The target is 1-(5-phosphoribosyl)-5-[(5-phosphoribosylamino)methylideneamino] imidazole-4-carboxamide isomerase.

Target sequence: MTTSAQSVLELLPAVDIVDGQAVRLLQGEAGSETSYGTPLEAALNWQNDGAEWVHMVDLDAAFGRGNNAALISDVVSQLNVKVELSGGLRDDESLERALELGVARVNLGTAALENPEWTRKAIDRFGDKIAVGLDVRGTTLAGRGWTKEGGDLWEVLARLEDAGCARYVVTDVTKDGTLQGPNVELLRQMVEKTGKPVVASGGISSLEDLRVLRELVPLGVEGAIVGKALYAGAFTLPEALDVAGRR

Starting binder: MKETYEQLKELAEQFKEETGESEENYQKLIDLIENAESDEEAVKKSGADLSGLTVDQIILGFFHDLNKAKEAKDFEAFKKVLKLFLSFLKIAEQ

The predicted pose of the binder on its target:
Amino acid sequence: MTTSAQSVLELLPAVDIVDGQAVRLLQGEAGSETSYGTPLEAALNWQNDGAEWVHMVDLDAAFGRGNNAALISDVVSQLNVKVELSGGLRDDESLERALELGVARVNLGTAALENPEWTRKAIDRFGDKIAVGLDVRGTTLAGRGWTKEGGDLWEVLARLEDAGCARYVVTDVTKDGTLQGPNVELLRQMVEKTGKPVVASGGISSLEDLRVLRELVPLGVEGAIVGKALYAGAFTLPEALDVAGRR
Amino acid sequence: MKETYEQLKELAEQFKEETGESEENYQKLIDLIENAESDEEAVKKSGADLSGLTVDQIILGFFHDLNKAKEAKDFEAFKKVLKLFLSFLKIAEQ
């Protein structure tokens, strides 16, 4: 084993949940979501492929159609890997419910931008179980619905740093869904401004993208959420884990 | 995004075929798709919290709502969701 193998980019394969199913948008079928079975089946497949994390998104909660909390609780109880949960986490009730499910981490979005005092209290209470998602367009944060009301990225980051935020999930909204690769320059700027872990999201399309992100691990880019590239078959999770420094 | 617009046209056709909707209402849906404009206020009023989601996740969520309106044979609901989805697509393209 070489000493250079100490840099590891943590990979979080995504599981998107709608109506109790693990779903993806499949190319070629008009308006069709493709079910990949139950969320448990999808998460176990990623676990069996060697993932140590699964990034779960409750799309029903995000769209205001209820939630999948009972299902997620059941899934988490049957996994040996850590779960990060996103979607619909906007108040004490939803946050406490999510953390009671046994997830290792939750990802806050609009609440961090719209309710800074609540967000600070959530960070105070739960520490490194809180990650804040930053949807970036240029130097501006996208707000609800990716509109331009999110504010200045660097002012919001400074506020979150003052609140003691432990981790950020960073998405360049202009690259998301494009398979054009991650915004490496944005990620570099983020890790220079914060001493906290940064997780990359969006744009990952190839094993080379993962190699590039892995080079940023010593600077503070601790991991990457991977969805579309895995489900479209651009690479397998075992191939990605190998490139990311996991054997 | 071009494939998403084509998928929306196909879904509008499915709506007509499955619900028996008029050719005139079908053409209204096609006109909306072809002349889509952003409406940031409508997206904000929708109540959905799309922050922290990927483009694909948002698209998936909207297609789910369109399919629910189709299953309910509800043209006005389908049109309303379609307008909102088109606004999001235009915002995302900026």
């Amino acid at each position: 084993m070489t000493t250079s193998a100490q840099s590891v980019l943590e990979l979080l394969p995504a599981v998107d949940i709608v109506d109790g199913q693990a779903v993806r948008l499949l190319q070629g079928e008009a308006g069709s979501e493709t079910s990949y079975g139950t969320p448990l089946e999808a998460a176990l497949n990623w676990q069996n492929d060697g993932a140590e994390w699964v990034h779960m998104v409750d799309l029903d909660a995000a769209f205001g159609r209820g939630n999948n909390a009972a299902l997620i609780s059941d899934v988490v109880s049957q996994l040996n890997v850590k779960v990060e949960l996103s979607g619909g986490l906007r108040d004490d009730e939803s946050l406490e419910r999510a953390l009671e499910l046994g997830v290792a981490r939750v990802n806050l979005g609009t609440a961090a931008l719209e309710n800074p005092e609540w967000t600070r209290k959530a960070i105070d209470r739960f520490g490194d179980k809180i990650a804040v998602g930053l949807d970036v367009r240029g130097t501006t944060l996208a707000g609800r619905g990716w509109t331009k009301e999110g504010g200045d990225l660097w002012e919001v980051l400074a506020r979150l740093e003052d609140a003691g935020c432990a981790r950020y999930v960073v998405t360049d909204v202009t690259k998301d869904g494009t398979l054009q690769g991650p915004n490496v320059e944005l990620l570099r700027q983020m890790v220079e401004k914060t001493g906290k872990p940064v997780v990359a999201s969006g744009g990952i399309s190839s094993l080379e993208d993962l190699r590039v992100l892995r080079e940023l691990v010593p600077l503070g880019v601790e991991g990457a959420i991977v969805g579309k590239a895995l489900y479209a078959g651009a690479f397998t999770l075992p191939e990605a884990l190998d490139v990311a420094g996991r054997r | 995004m071009k494939e998403t617009y084509e998928q929306l046209k196909e879904l509008a056709e499915q709506f007509k075929e499955e619900t028996g909707e008029s050719e005139e209402n079908y053409q209204k849906l096609i006109d909306l798709i072809e002349n889509a404009e952003s409406d940031e206020e409508a997206v904000k009023k929708s109540g959905a919290d799309l922050s922290g989601l990927t483009v694909d996740q948002i698209i998936l969520g909207f297609f789910h709502d369109l399919n629910k309106a189709k299953e309910a044979k509800d043209f006005e609901a389908f049109k309303k969701v379609l307008k909102l989805f088109l606004s999001f697509l235009k915002i995302a393209e900026q």

All structures and outcomes here are computed predictions, not laboratory measurements.

## Candidate 1: positions 55, 59, 62

The binder's fourth helix takes three replacements: valine 55 to leucine, isoleucine 59 to alanine and phenylalanine 62 to tryptophan. Val55 touches target Trp146 and Asp176, while the others meet target Leu25 and Phe63, respectively. The predicted interaction gains strength, and this becomes the working design.

Leu55 and Trp62 keep those partners, Ala59 only grazes Leu25, and binder Ile91 reaches target Trp146 and Thr147. Larger side chains may cover the target's aromatic rings better, but no replacement can be credited alone.

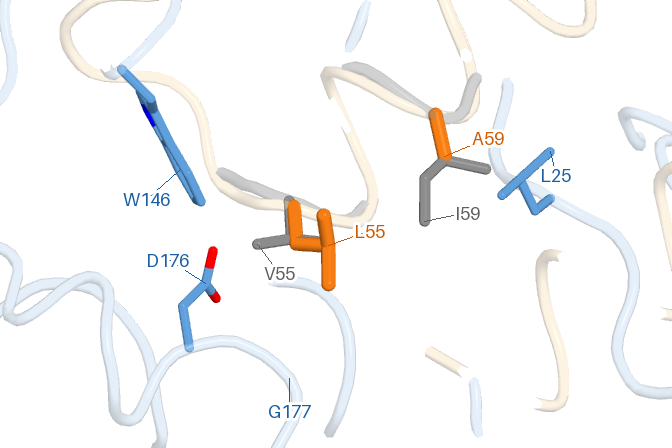
Valine 55 to leucine and isoleucine 59 to alanine (old side chains gray, new orange), with target Leu25, Trp146 and Asp176 (blue). Dashes in these pictures mark polar contacts in a single prediction; the text goes by what most predictions agree on, which may be fewer bonds.

## Candidate 2: positions 53, 91, 92

The replacements are leucine 53 to isoleucine, isoleucine 91 to glutamine and alanine 92 to valine. Leu53 rests against target Leu59, and the other two against target Trp146. With these introduced, predicted affinity falls.

Ile53 trades Leu59 for a backbone hydrogen bond to Trp146, Gln91 keeps only target Thr147, and Val92 hardly reaches the target. Reduced nonpolar packing may be the cost.

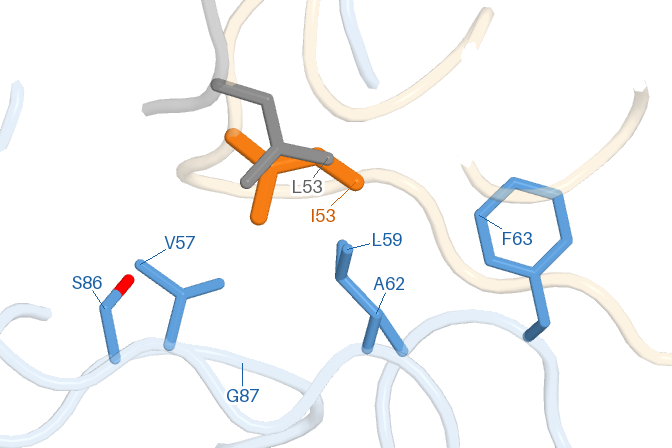
Leucine 53 to isoleucine, with target Leu59, Ala62 and Phe63.

## Candidate 3: positions 58, 64, 68

This candidate changes isoleucine 58 to threonine, histidine 64 to arginine and lysine 68 to serine. Ile58 contacts target Trp146, His64 hydrogen-bonds to target Glu33, and Lys68 pairs with target Asp19. In modelled binding, the working design has a large advantage.

All three interactions disappear. Arg64 instead lies against target Val18 and Arg65, where like charges may repel.

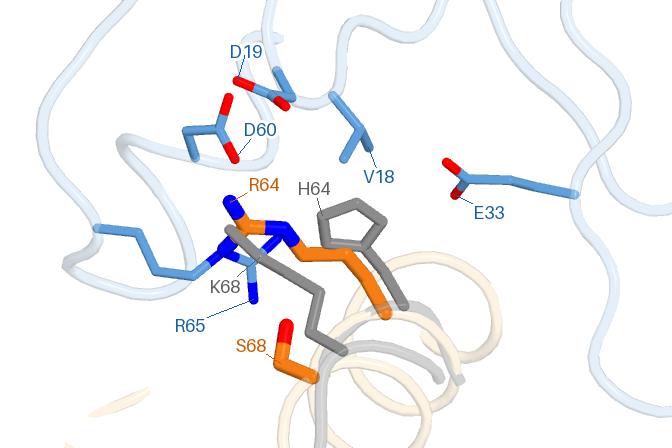
Histidine 64 to arginine and lysine 68 to serine, with target Asp19, Glu33 and Arg65.

## Candidate 4: positions 58, 62, 91

Next come isoleucine 58 to valine, tryptophan 62 to tyrosine and isoleucine 91 to glutamate. Both isoleucines touch target Trp146, and Trp62 meets target Phe63. The candidate is predicted to perform much like the working design, which stays.

Tyr62 preserves the aromatic contact, Val58 and Glu91 leave Trp146, and Glu91's backbone bonds to target Arg137. Binder Lys68 also loses its salt bridge. These tolerated losses cast suspicion on Arg64 in the previous candidate, without isolating it.

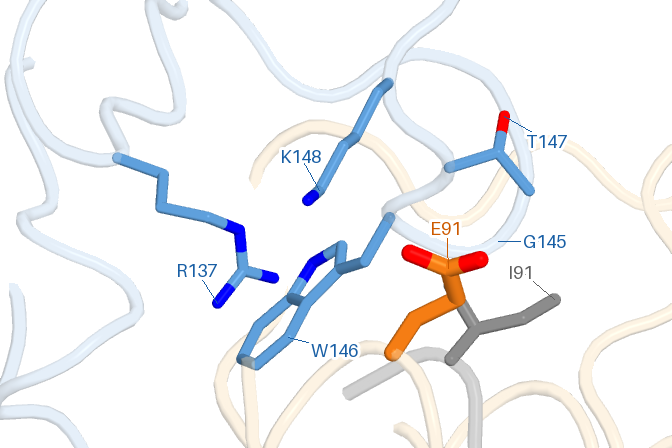
Isoleucine 91 to glutamate, with target Arg137, Trp146 and Thr147.

## Candidate 5: positions 7, 47, 50

The replacements are glutamine 7 to valine, glycine 47 to alanine and leucine 50 to lysine. Gln7 touches target Ala30, Gly47 skims the surface, and Leu50 lies against target Phe63 and Gly145. When these enter the binder, expected affinity drops.

Val7 shifts to target Gly31, Lys50 loses Gly145, and binder Ser51 loses its bond to the backbone of target Thr110. A charge at position 50 may unsettle the binder's loop.

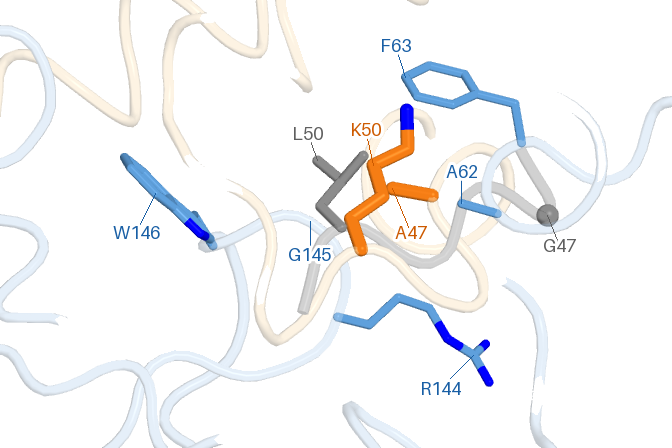
Leucine 50 to lysine and glycine 47 to alanine, with target Phe63, Arg144 and Gly145.

## Candidate 6: position 54

The sole replacement, threonine 54 to isoleucine, alters a loop residue touching target Asp176. It renders the binder far less potent in predicted binding.

The candidate cannot be placed reliably, so contacts offer no explanation. A larger, nonpolar side chain may fit poorly beside the carboxylate.

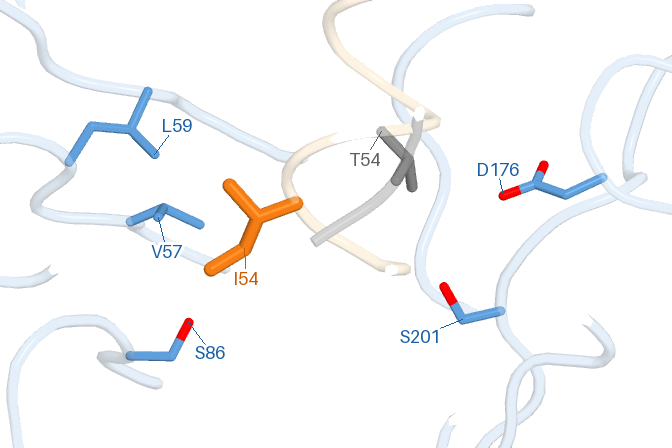
Threonine 54 to isoleucine, with target Ser86, Asp176 and Ser201.

## Candidate 7: position 52

Changing glycine 52 to asparagine adds a side chain where the binder's backbone hydrogen-bonds to target Asp135. The modelled interaction strengthens, and the replacement is carried forward.

Asn52 keeps that bond and settles against target Gly133, while binder Leu50 gains a backbone hydrogen bond to target Trp146. Asparagine probably fills spare room while suiting the polar surroundings.

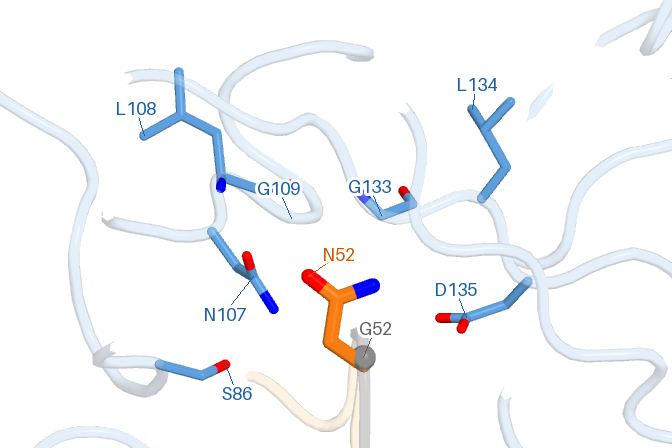
Glycine 52 to asparagine, with target Asn107, Gly133 and Asp135.

## Candidate 8: positions 10, 51, 57

This candidate changes glutamate 10 to phenylalanine, serine 51 to arginine and glutamine 57 to asparagine. Glu10 touches target Ala30, while Ser51 and Gln57 hydrogen-bond to target Thr110 and Asp16, respectively. With these introduced, computed affinity falls sharply.

Phe10 and Asn57 keep those partners. Arg51 reaches the backbone of target Gly133 and Ala142 but forfeits the Thr110 hydrogen bonds, suggesting that serine's close fit matters more than extra reach.

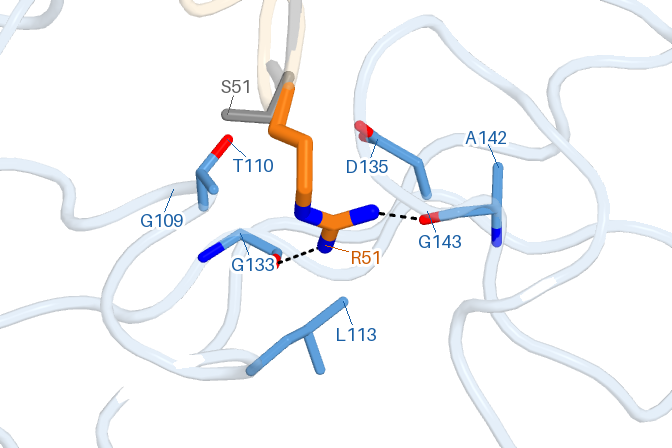
Serine 51 to arginine, with target Thr110, Gly133 and Ala142.

## Candidate 9: position 60

Changing leucine 60 to methionine affects a side chain nestled among target Val18, Val23, Arg24, Leu25 and Leu59. Predicted binding is roughly a tie, and leucine stays.

Met60 loses Val18 but adds target Asp16 and Glu33. This largely nonpolar pocket apparently accepts either hydrophobic shape.

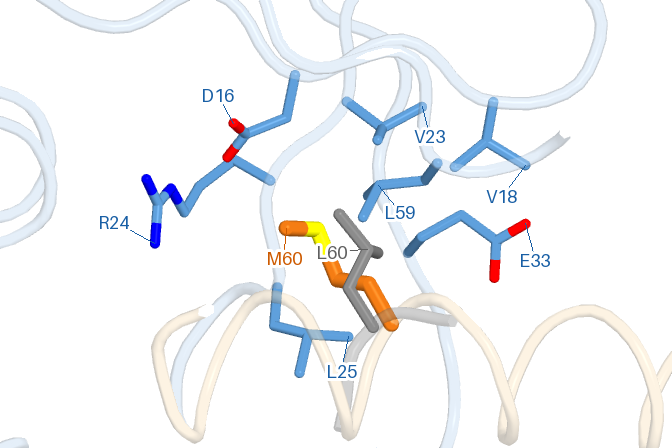
Leucine 60 to methionine, with target Val18, Val23, Leu25 and Leu59.

## Candidate 10: positions 7, 65, 91

The replacements are glutamine 7 to phenylalanine, aspartate 65 to asparagine and isoleucine 91 to valine. Gln7 meets target Ala30, Asp65 forms a salt bridge with target Arg65, and Ile91 touches target Trp146 and Thr147. The candidate is predicted to underperform the working design.

Phe7 keeps Ala30, Val91 loses Thr147, and Asn65 offers Arg65 only a hydrogen bond. The missing charge pair plausibly contributes.

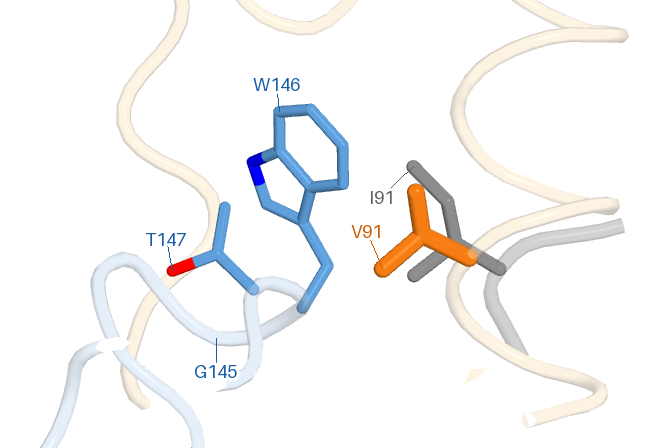
Isoleucine 91 to valine, with target Gly145, Trp146 and Thr147.

## Candidate 11: positions 19, 57, 84

Next come threonine 19 to serine, glutamine 57 to glutamate and leucine 84 to tyrosine. Only Gln57 steadily contacts the target, hydrogen-bonding to its Asp16. When these enter the binder, predicted affinity rises, and all three join the working design.

Glu57 touches target Leu59 but sits near the like-charged Asp16, normally a liability. Ser19 and Tyr84 make no lasting contact. A new salt bridge from binder Asp56 to target Arg24 may compensate, though the contacts do not clearly explain the gain.

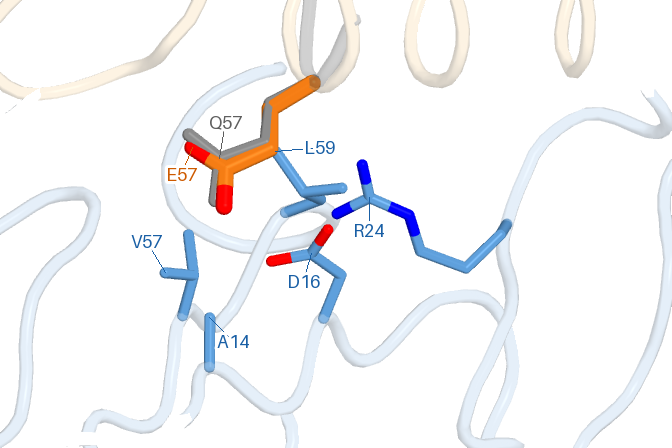
Glutamine 57 to glutamate, with target Asp16, Arg24 and Leu59.

## Candidate 12: positions 57, 62, 92

This candidate changes glutamate 57 to histidine, tryptophan 62 to phenylalanine and alanine 92 to phenylalanine. Glu57 touches target Asp16 and Leu59, and the others target Phe63 and Trp146, respectively. Together they leave the binder far weaker in modelled binding.

His57 hydrogen-bonds to Asp16, both phenylalanines keep their partners, and binder Gly61 and Asp65 lose some contact with target Arg65. The cause is unclear, but bonding to Asp16 evidently guarantees no gain.

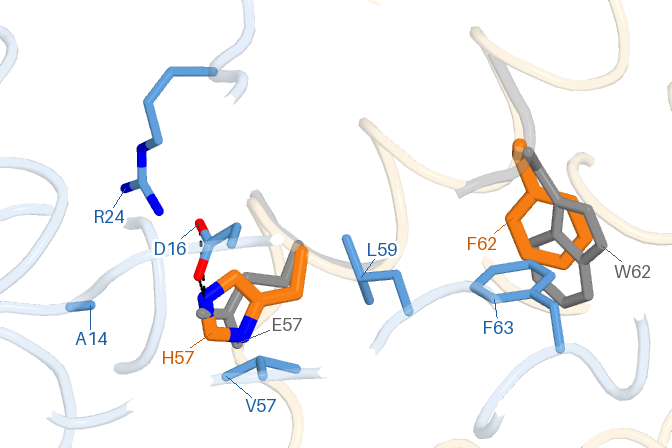
Glutamate 57 to histidine and tryptophan 62 to phenylalanine, with target Asp16, Val57 and Phe63.

## Candidate 13: position 60

The replacement is leucine 60 to proline, within the fourth helix, against target Val18, Val23, Leu25, Glu33 and Leu59. The predicted interaction loses much of its strength.

No dependable bound arrangement emerges. Proline lacks the amide hydrogen a helix needs, so it probably distorts the backbone while underfilling the pocket.

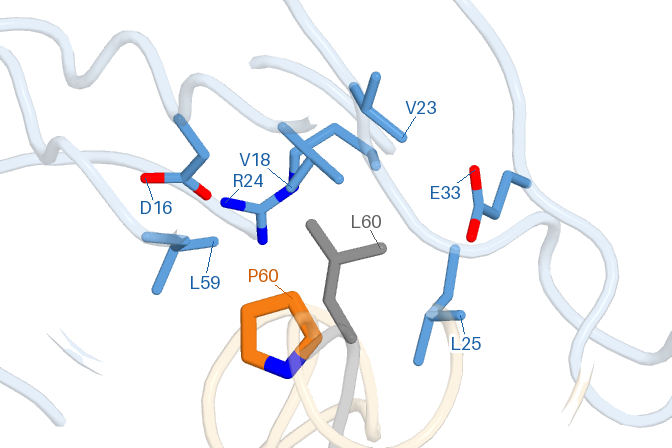
Leucine 60 to proline, overlaid on the working design's pose, with target Val18, Val23 and Leu25.

## Candidate 14: positions 44, 54, 65

The replacements are lysine 44 to tyrosine, threonine 54 to lysine and aspartate 65 to tyrosine. Lys44 grazes target Arg144, Thr54 touches target Asp176, and Asp65 pairs with target Arg65. With these introduced, expected affinity falls steeply.

The placement is too uncertain to interpret. Crowding at position 54 would fit the earlier isoleucine result, and removing Asp65's charge may add to the cost.

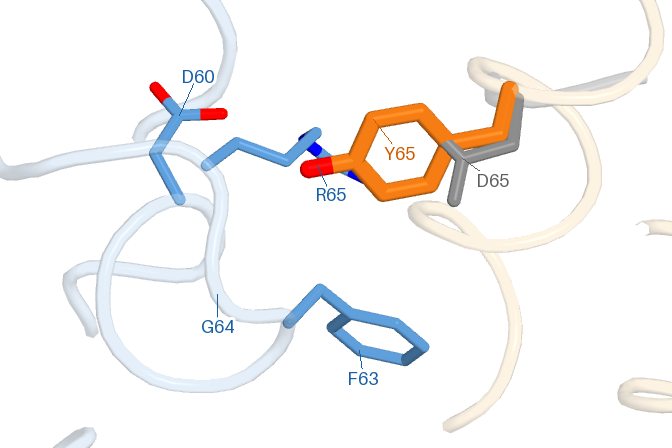
Aspartate 65 to tyrosine, overlaid on the working design's pose, with target Phe63 and Arg65.

## What the predictions favor

Candidate 11 is the overall best, predicted to bind far better than the start. It carries Ser19, Asn52, Leu55, Glu57, Ala59, Trp62 and Tyr84.

Final binder: MKETYEQLKELAEQFKEESGESEENYQKLIDLIENAESDEEAVKKSGADLSNLTLDEIALGWFHDLNKAKEAKDFEAFKKVLKYFLSFLKIAEQ

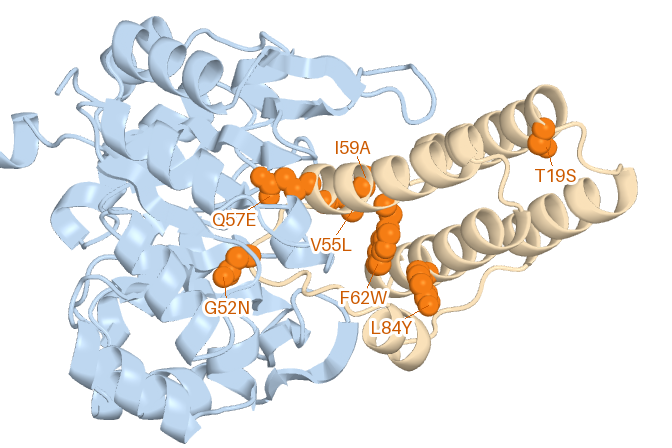
The final complex, with the target pale blue, the binder pale orange and the replaced side chains as orange spheres.

The binder's loop at 48–54 and the following helix carry most of the interface. In the loop, predictions favor leucines at 50 and 53, serine at 51 for target Thr110, asparagine at 52 against target Gly133, and compact threonine at 54 beside target Asp176.

Along the helix, they favor a nonpolar residue at 55 for target Trp146, leucine or methionine at 60, an aromatic at 62 for target Phe63, and histidine at 64 for target Glu33. Aspartate 56 pairs with target Arg24 and Lys228, and aspartate 65 with target Arg65. Only positions 52, 54 and 60 are tested alone, so other preferences, including glutamate at 57, remain tentative.

The clearest things to avoid are proline at 60 and added bulk at 54. Arginine at 51 or 64, lysine at 50 and an uncharged residue at 65 are also suspect.